# Mutations at the interface between an antibody Fv and a Rieske protein

The starting design was an antibody Fv seated on a site made mostly of loops on a Rieske (2Fe-2S) protein from Alphaproteobacteria.

Target sequence: MSAAPAPGTVLGRLDALEDGKGKVMHGGPGGTFVVRSGDEAFAWRNLCPHAGMPLAMPDGRVLVHQGQNIVCPVHGASFDVRSGACTGGPAAGDELTAVPVDVVNGEIIVR

Starting design: VH: QVQLVQSGAEVKKPGSSVKVSCKASGYTFTDYTVSWVRQAPGQGLEWMGRILPIVNFPNYAQKFQGRVTITADKSTSTAYMELSSLRSEDTAVYYCARRNIGPDDDDEDYYWGQGTTVTVSS VL: QSVLTQPPSASGTPGQRVTISCSGSSSLVFVLLVNWYQQLPGTAPKLLIYDNSNRSRGVPDRFSGSKSGTSASLAISGLQSEDEADYYCAAEYYDKLEMVFGGGIKLTVL

Predicted complex (target, then binder):
């Protein structure tokens, strides 16, 4: 698992994401993914807390149900896009590791 | 208690298709993947694929890509596996299975259906 | 034999420790978590070890699992006649999102 991106790192542009969708935007498979919700972005470390494997698909896409839940493609655990808390499946009581970001002039920037 | 109940045995001719059902009960169907595994007589276990019902997202083993279709019906808590262009080598017991987090969080088990025997002969 | 390889058979005598191996191909990107299954004749498989080293509920502590790189081992100490069965490893290969079973190993207790 690669190091968390440092504060000030630009992960990418918000308009590279469709609303309600997510993808890996930094550090490849062991890195960081971002999910867009309207004009907001939520970034998380690409690691399922249950199994210790990446949540994103190998091509970098992140499965998101109804713009609200990030879903692990292997075990089916789901996590709230905004809080990272488990919302269902085998990872009950777990949460994703946040990478706090701001959207500044259309850029997604690590705090 | 978790149960996976599969449809009954089938006898099929080469070139036809078979669709096996797997009805789940005792848990929230959309929270877990359902896998399909087969075992030919005297042979080992062979993973065919799985489905994630909440988003209707299947994954297939490369060997079966193009011949297998795995689906889920959330309203009936039922997964299906359909295998087309059947050959004699497809004669096997077909299992659905779901990974379990045991009665408490420190154990895991798999729940298996009872198996469905599919015989392909002319 | 491009994915998970197990020897076809193994044997031991009661009281012995036996180790059953499972080797993965280094050409796959991630072999993260290995499960082990026991199958008695005429029955569905039973999970013994999940996520490399954790024993499933009700499995005696004489069964243990370990993993090093792309290779995994199941050890059975204090071998008993009821341990005679087929044993399968299975692993998730991340690059294709596929679960793969090894070919299985028939353990004979002499």
């Amino acid at each position: 698992m690669s190091a968390a991106p440092a504060p000030g790192t630009v992960l990418g542009r918000l308009d590279a994401l469709e609303d309600g969708k997510g993808k890996v935007m930094h550090g490849g498979p062991g890195g960081t993914f971002v999910v867009r919700s309207g004009d907001e972005a939520f970034a998380w470390r690409n690691l399922c807390p249950h199994a210790g494997m990446p949540l994103a698909m190998p091509d970098g896409r992140v499965l998101v149900h109804q713009g609200q839940n990030i879903v692990c493609p292997v075990h089916g655990a789901s996590f709230d896009v905004r809080s990272g808390a488990c919302t269902g499946g085998p990872a009950a009581g777990d949460e994703l590791t946040a990478v706090p970001v701001d959207v500044v002039n259309g850029e997604i920037i690590v705090r | 208690q978790v149960q996976l109940v599969q449809s009954g045995a089938e006898v099929k001719k080469p070139g036809s298709s078979v669709k096996v059902s797997c009805k789940a009960s005792g848990y929230t169907f959309t929270d877990y993947t359902v896998s399909w595994v087969r075992q030919a007589p005297g042979q080992g276990l062979e993973w065919m694929g799985r489905i994630l019902p909440i988003v209707n997202f299947p994954n297939y083993a490369q060997k079966f890509q193009g011949r297998v279709t795995i689906t889920a019906d959330k309203s009936t808590s039922t997964a299906y596996m359909e295998l087309s262009s059947l050959r004699s080598e497809d004669t096997a017991v077909y299992y659905c299975a779901r990974r379990n987090i045991g009665p408490d969080d420190d154990d895991e088990d798999y729940y298996w259906g009872q198996g469905t025997t599919v015989t392909v002969s002319s | 034999q491009s994915v998970l390889t197990q020897p076809p058979s193994a044997s031991g005598t009661p009281g012995q420790r036996v180790t059953i191996s499972c080797s993965g191909s280094s050409s796959l990107v991630f072999v993260l978590l290995v499960n082990w299954y026991q199958q008695l004749p005429g029955t569905a498989p039973k999970l013994l070890i999940y996520d490399n080293s954790n024993r499933s509920r009700g499995v005696p502590d004489r069964f243990s699992g370990s993993k090093s790189g792309t290779s995994a081992s199941l050890a059975i100490s204090g071998l008993q006649s009821e341990d005679e069965a087929d044993y399968y490893c299975a692993a998730e290969y991340y690059d294709k999102l596929e679960m793969v079973f090894g070919g299985g190993i028939k353990l004979t207790v002499l």

Numbering is sequential along each chain. Heavy-chain CDR-H1 lay against target Val74, His75 and Gly88 to Pro90, while CDR-H2 covered a largely nonpolar patch including target Leu63, His65 and Val71. Light-chain Tyr94 hydrogen-bonded to the target backbone at Ala56 and Met57. All structures and binding effects here are predictions, and experiments might show otherwise.

## 1. Heavy-chain 103

Arginine in place of heavy-chain Pro103 was predicted to bind better. The CDR-H3 proline had made no lasting contact, whereas arginine reached target His50 and formed a salt bridge with Asp94. Its length and positive charge probably suited that acidic spot, and this candidate became the working design.

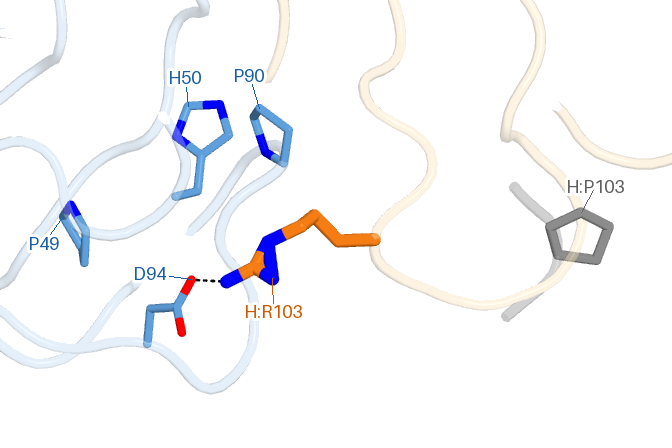
Arginine (orange) in place of heavy-chain Pro103 (gray), with target His50 and Asp94 (blue). Throughout, dashed lines are the polar contacts of just the one model drawn; a bond that most other predictions lack is treated as absent in the text.

## 2. Heavy-chain 32, 50 and 103

Lysine in place of heavy-chain Tyr32, tyrosine in place of Arg50 and serine in place of Arg103 were strongly disfavored by the calculation. No reliable pose emerged. Serine could not have kept the salt bridge, and Tyr32 had rested on target Pro90, but the individual effects were inseparable.

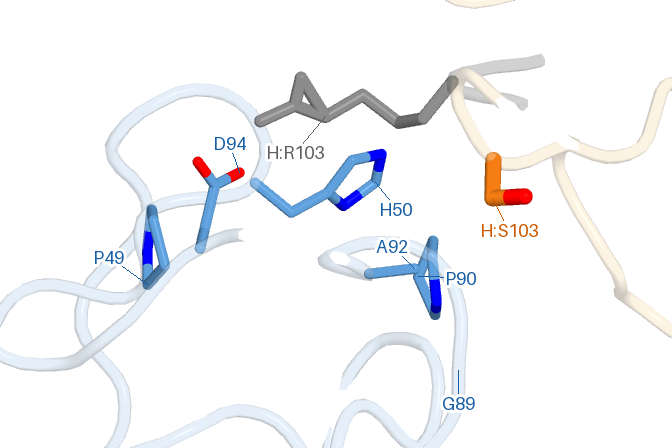
Serine in place of heavy-chain Arg103, with target His50 and Asp94.

## 3. Heavy-chain 31, 32 and 104

Asparagine in place of heavy-chain Asp31, phenylalanine in place of Tyr32 and glycine in place of Asp104 left predicted binding about the same and were not kept. CDR-H1 packing against target Gly88 to Pro90 gave way to glancing contacts, and a marginal contact with Ala92 disappeared, suggesting a tolerant part of the interface.

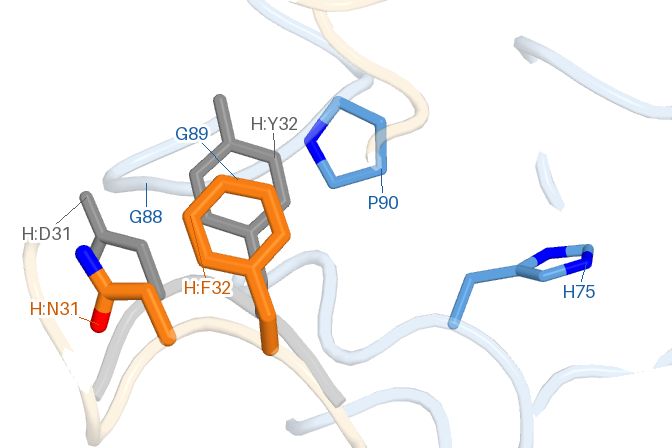
Asparagine and phenylalanine in place of heavy-chain Asp31 and Tyr32, with target His75, Gly89 and Pro90.

## 4. Heavy-chain 32, 50 and 99

Phenylalanine in place of heavy-chain Tyr32, glycine in place of Arg50 and serine in place of Arg99 were expected to reduce affinity sharply. Arg99 had hydrogen-bonded to target His75, and Arg50 had grazed target Pro73 and Val74. Removing both long side chains may have left a gap, although the pose was too uncertain to tell.

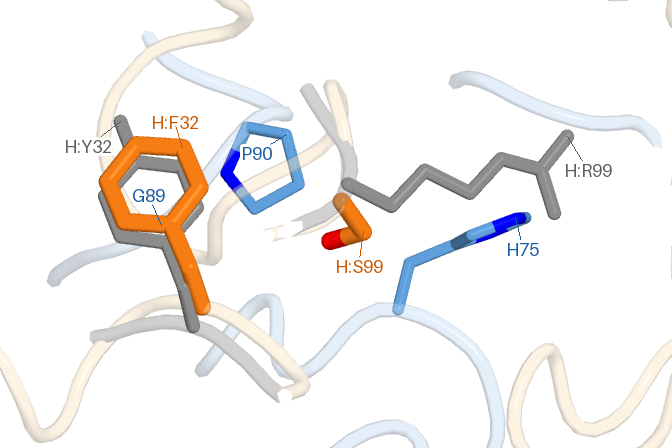
Phenylalanine and serine in place of heavy-chain Tyr32 and Arg99, overlaid on the earlier pose with target His75 and Pro90.

## 5. Heavy-chain 102 and 107, light-chain 92

Serine in place of heavy-chain Gly102, isoleucine in place of heavy-chain Asp107 and phenylalanine in place of light-chain Glu92 were favored by the calculation. Only the CDR-L3 phenylalanine touched the target steadily, keeping target Val74 and adding Met53, nonpolar neighbors that plausibly suited a ring better than a carboxylate. Heavy-chain Arg50 also gained hydrogen bonds to the backbone of target Pro73 and Val74, and heavy-chain Leu52 moved from target Val71 to Pro73. All three mutations were carried forward, their separate contributions unknown.

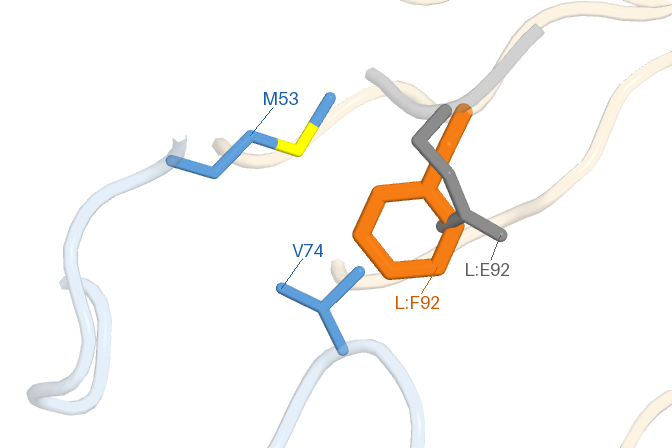
Phenylalanine in place of light-chain Glu92, with target Met53 and Val74.

## 6. Heavy-chain 31 and 108, light-chain 92

With threonine in place of heavy-chain Asp31, arginine in place of heavy-chain Glu108 and leucine in place of light-chain Phe92, the candidate was predicted to bind worse. Leucine kept the ring's partners, but threonine only brushed the target and Arg108 made no lasting contact. Heavy-chain Arg50 lost its hydrogen bonds to the target backbone, which may have contributed.

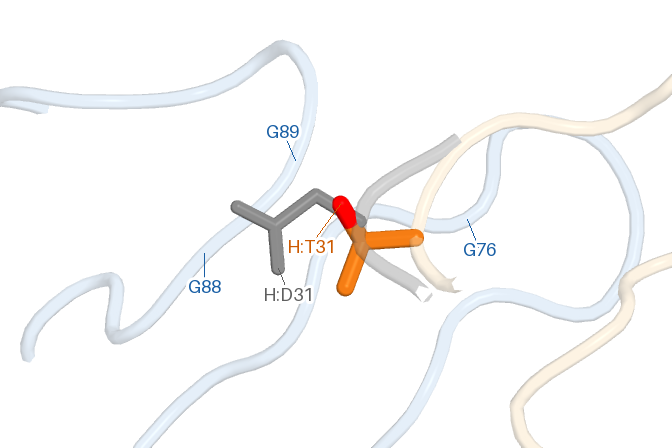
Threonine in place of heavy-chain Asp31, with target Gly76, Gly88 and Gly89.

## 7. Heavy-chain 33

Phenylalanine in place of heavy-chain Thr33 made little difference to predicted affinity and was not adopted. The ring kept target His75 and added Pro73 and Gly76, but heavy-chain Asp31 left target Gly88 and Gly89. Gains and losses apparently balanced.

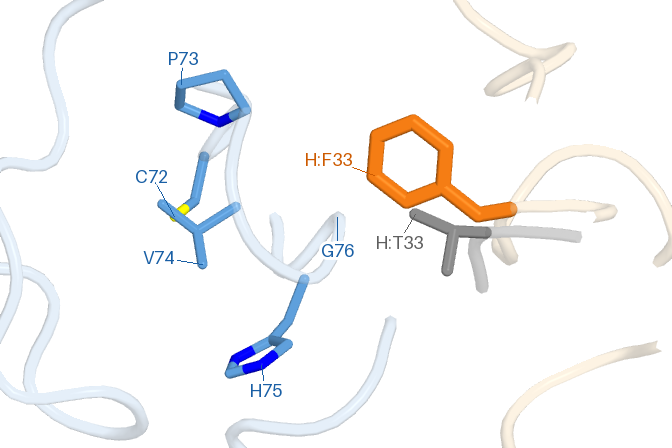
Phenylalanine in place of heavy-chain Thr33, with target Pro73, His75 and Gly76.

## 8. Heavy-chain 31

Proline in place of heavy-chain Asp31 was expected to reduce affinity. Contact with target Gly88 and Gly89 vanished, and heavy-chain Tyr32 and Thr33 lost target Pro90 and His75, respectively. Since candidate 3 had tolerated asparagine and looser packing here, proline's constrained backbone may have disturbed the loop more widely.

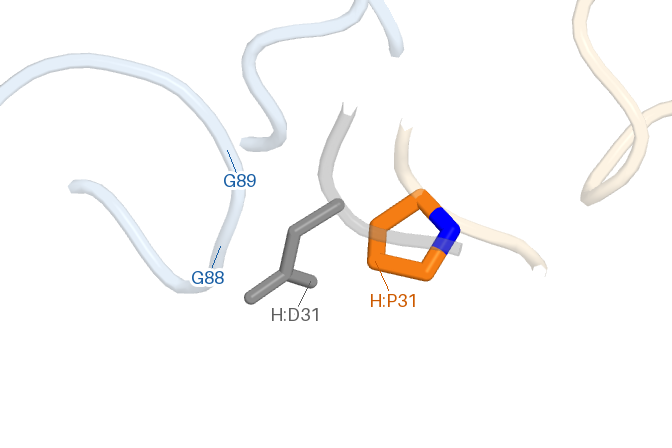
Proline in place of heavy-chain Asp31, with target Gly88 and Gly89.

## 9. Heavy-chain 52, light-chain 31 and 94

Tyrosine in place of heavy-chain Leu52, threonine in place of light-chain Val31 and valine in place of light-chain Tyr94 were predicted to bind far worse. The complex could not be modelled reliably. Valine lacks tyrosine's reach and hydroxyl, and a ring at heavy-chain 52 may have crowded target Pro73 and Gly76, where leucine had fitted.

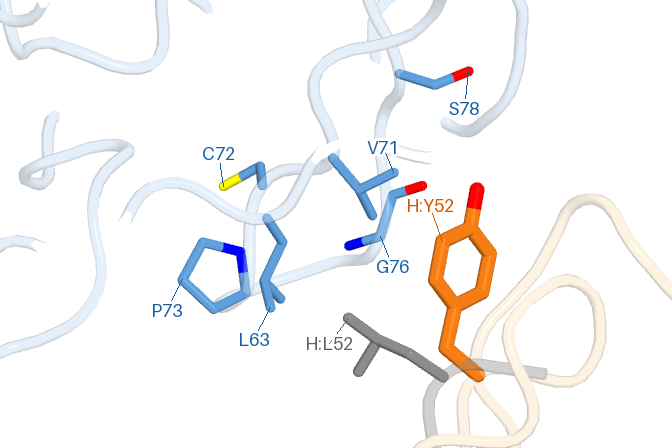
Tyrosine in place of heavy-chain Leu52, overlaid on the earlier pose with target Val71, Pro73 and Gly76.

## 10. Heavy-chain 33, 50 and 52

Phenylalanine in place of heavy-chain Thr33, methionine in place of Arg50 and glutamine in place of Leu52 were heavily disfavored by the calculation. No dependable pose resulted. Phenylalanine alone had been neutral, which pointed toward the loss of arginine's hydrogen bonds or leucine's nonpolar packing around target Pro73.

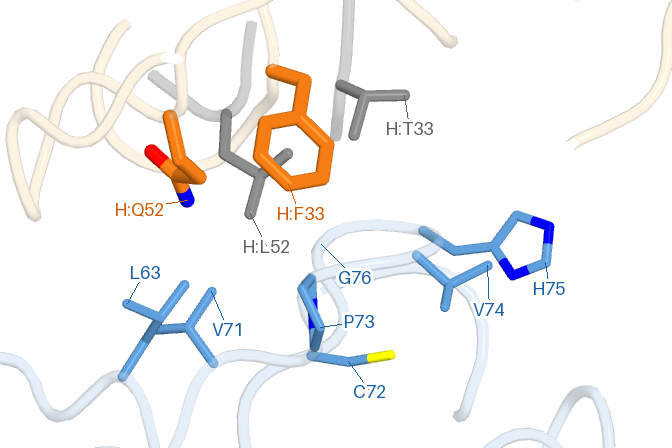
Phenylalanine and glutamine in place of heavy-chain Thr33 and Leu52, with target Val71 to Gly76.

## 11. Heavy-chain 31, light-chain 31 and 94

Leucine in place of both heavy-chain Asp31 and light-chain Val31, with isoleucine in place of light-chain Tyr94, was expected to reduce affinity greatly. The binder's placement was uncertain. Tyr94 had lain against target Pro54 and Pro58 and bonded to the backbone between them, making its loss a plausible, unisolated cause.

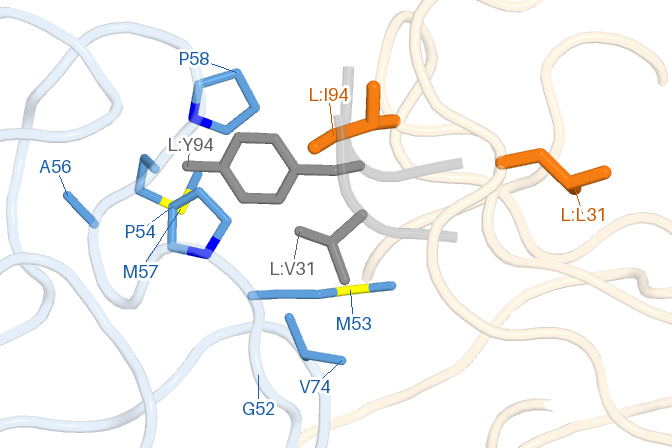
Isoleucine and leucine in place of light-chain Tyr94 and Val31, overlaid on the earlier pose with target Met53, Pro54 and Pro58.

## 12. Heavy-chain 99 and 106, light-chain 95

Glutamate in place of heavy-chain Arg99, phenylalanine in place of heavy-chain Asp106 and glutamate in place of light-chain Asp95 were expected to enhance affinity. The contacts did not explain this: Glu99 gave up the hydrogen bond to target His75, Phe106 had no stable target partner, and Glu95, like aspartate, only grazed target Pro58. All three entered the working design.

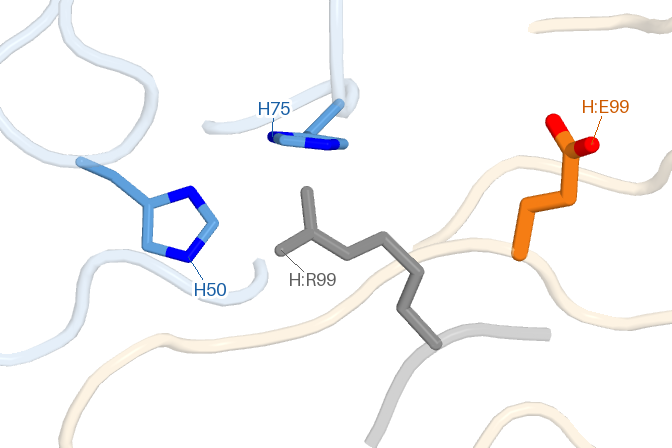
Glutamate in place of heavy-chain Arg99, with target His50 and His75.

## 13. Heavy-chain 33

Phenylalanine in place of heavy-chain Thr33, in the updated working design, was predicted to bind worse. Threonine had skimmed target Val74 to Gly76, and the ring now engaged only His75, while heavy-chain Asp31, Leu52 and Ile54 each lost packing. Unlike in candidate 7, it apparently gained too little to compensate.

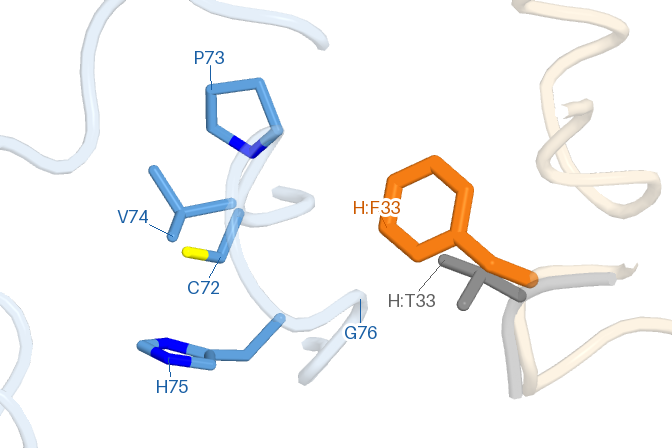
Phenylalanine in place of heavy-chain Thr33, with target Cys72 to Gly76.

## 14. Heavy-chain 101

Alanine in place of heavy-chain Ile101 was roughly neutral in the calculation and was not retained. Isoleucine's backbone had hydrogen-bonded to target His50, whereas alanine only skimmed His50 and Pro90. Neither that bond nor the larger side chain seemed essential.

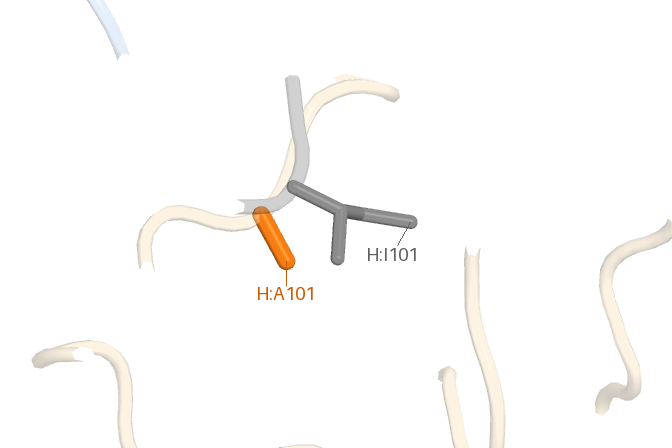
Alanine in place of heavy-chain Ile101, with no target residue near enough to draw.

## 15. Heavy-chain 54, light-chain 28 and 32

Leucine in place of heavy-chain Ile54, asparagine in place of light-chain Leu28 and lysine in place of light-chain Leu32 left expected affinity essentially unchanged. Leu54 kept its packing and backbone hydrogen bond with target His65 but lost Val71, perhaps offset by Lys32 settling against target Met53. Asn28 made no lasting contact, and the working design stood.

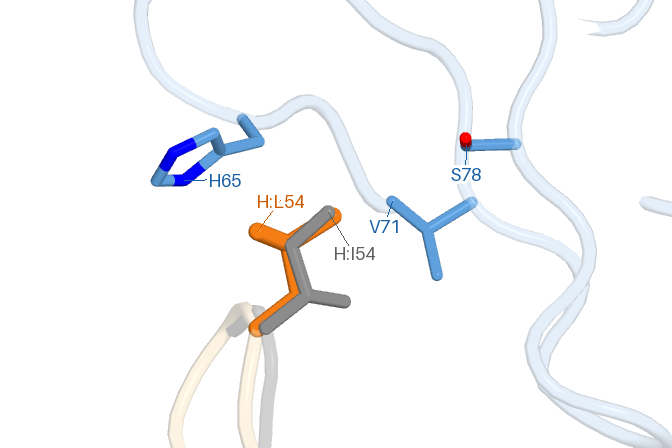
Leucine in place of heavy-chain Ile54, with target His65 and Val71.

## 16. Heavy-chain 102, light-chain 94 and 95

Alanine in place of heavy-chain Ser102, isoleucine in place of light-chain Tyr94 and tryptophan in place of light-chain Glu95 were predicted to bind much worse. Alanine lost target Pro90. Isoleucine touched target Met53 and Val74 but lacked tyrosine's hydrogen bonds and proline contacts. Tryptophan's packing against target Pro29 and Pro58 apparently could not make up the difference.

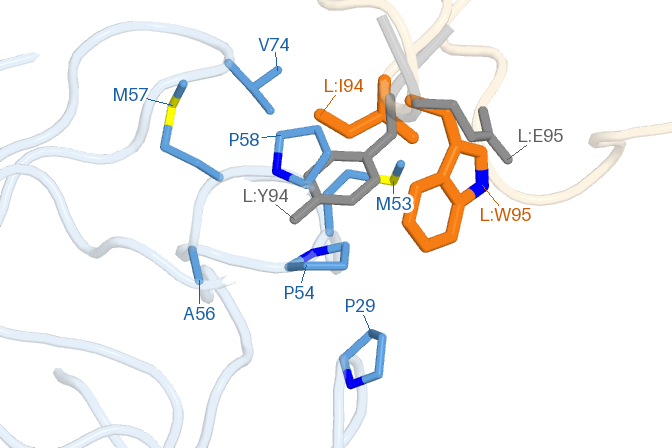
Isoleucine and tryptophan in place of light-chain Tyr94 and Glu95, with target Pro29, Met53 and Pro58.

## 17. Heavy-chain 102, light-chain 92 and 97

Aspartate in place of heavy-chain Ser102, valine in place of light-chain Phe92 and isoleucine in place of light-chain Leu97 were strongly disfavored by the calculation. Isoleucine added target Met57, but aspartate and valine only grazed target Pro90 and Val74, respectively, and light-chain Tyr94 lost its hydrogen bond to target Met57. The new charge or the reshaped CDR-L3 packing could have been responsible.

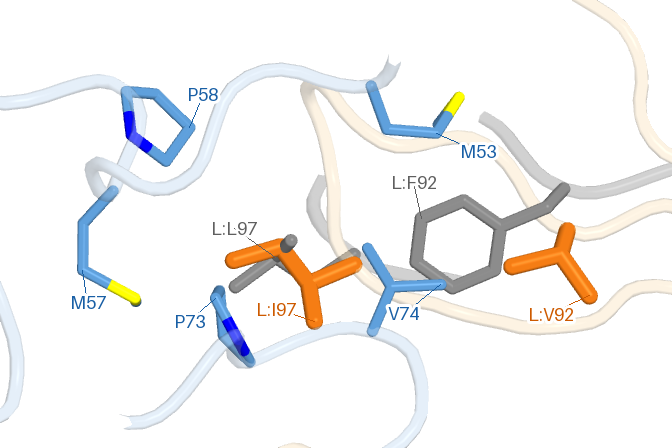
Isoleucine and valine in place of light-chain Leu97 and Phe92, with target Met57, Pro73 and Val74.

## The final design

Candidate 12 was the best overall and was predicted to bind far better than the start, with moderate confidence in its interface.

Final design: VH: QVQLVQSGAEVKKPGSSVKVSCKASGYTFTDYTVSWVRQAPGQGLEWMGRILPIVNFPNYAQKFQGRVTITADKSTSTAYMELSSLRSEDTAVYYCARENISRDDFIEDYYWGQGTTVTVSS VL: QSVLTQPPSASGTPGQRVTISCSGSSSLVFVLLVNWYQQLPGTAPKLLIYDNSNRSRGVPDRFSGSKSGTSASLAISGLQSEDEADYYCAAFYYEKLEMVFGGGIKLTVL

It carried heavy-chain Glu99, Ser102, Arg103, Phe106 and Ile107, and light-chain Phe92 and Glu95. The Arg103 salt bridge was no longer among its steady contacts.

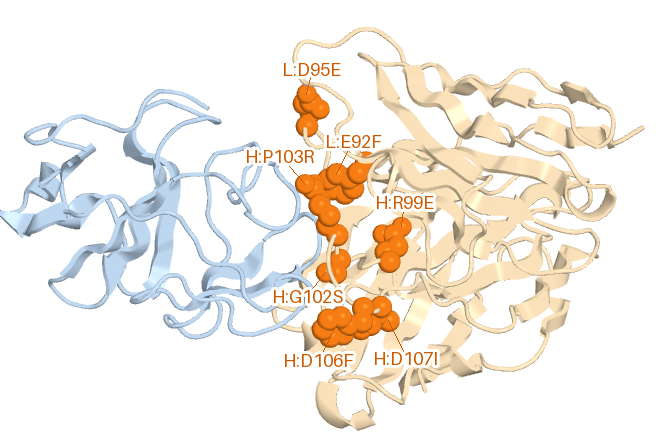
The final complex, with the target pale blue, the binder pale orange and mutated side chains as orange spheres.

## What the target wants from a binder

The predictions favored nonpolar packing combined with hydrogen bonds to the target backbone. In the light chain, that meant tyrosine at 94, bonding to target Ala56 and Met57, flanked by phenylalanine at 92 and leucine at 97. In the heavy chain, it meant arginine at 50, bonding to target Pro73 and Val74, and hydrophobic residues at 52, 54, 55 and 57. Heavy-chain Asn100 met target His75, Ser102 met target Pro90, and arginine was preferred to proline at heavy-chain 103.

Every candidate replacing light-chain Tyr94 or heavy-chain Arg50 or Leu52 was strongly disfavored, and those shrinking light-chain Phe92 also fell behind, though always alongside other mutations. The predictions argued for preserving these residues and for avoiding proline at heavy-chain 31 and phenylalanine at heavy-chain 33, which was neutral at best.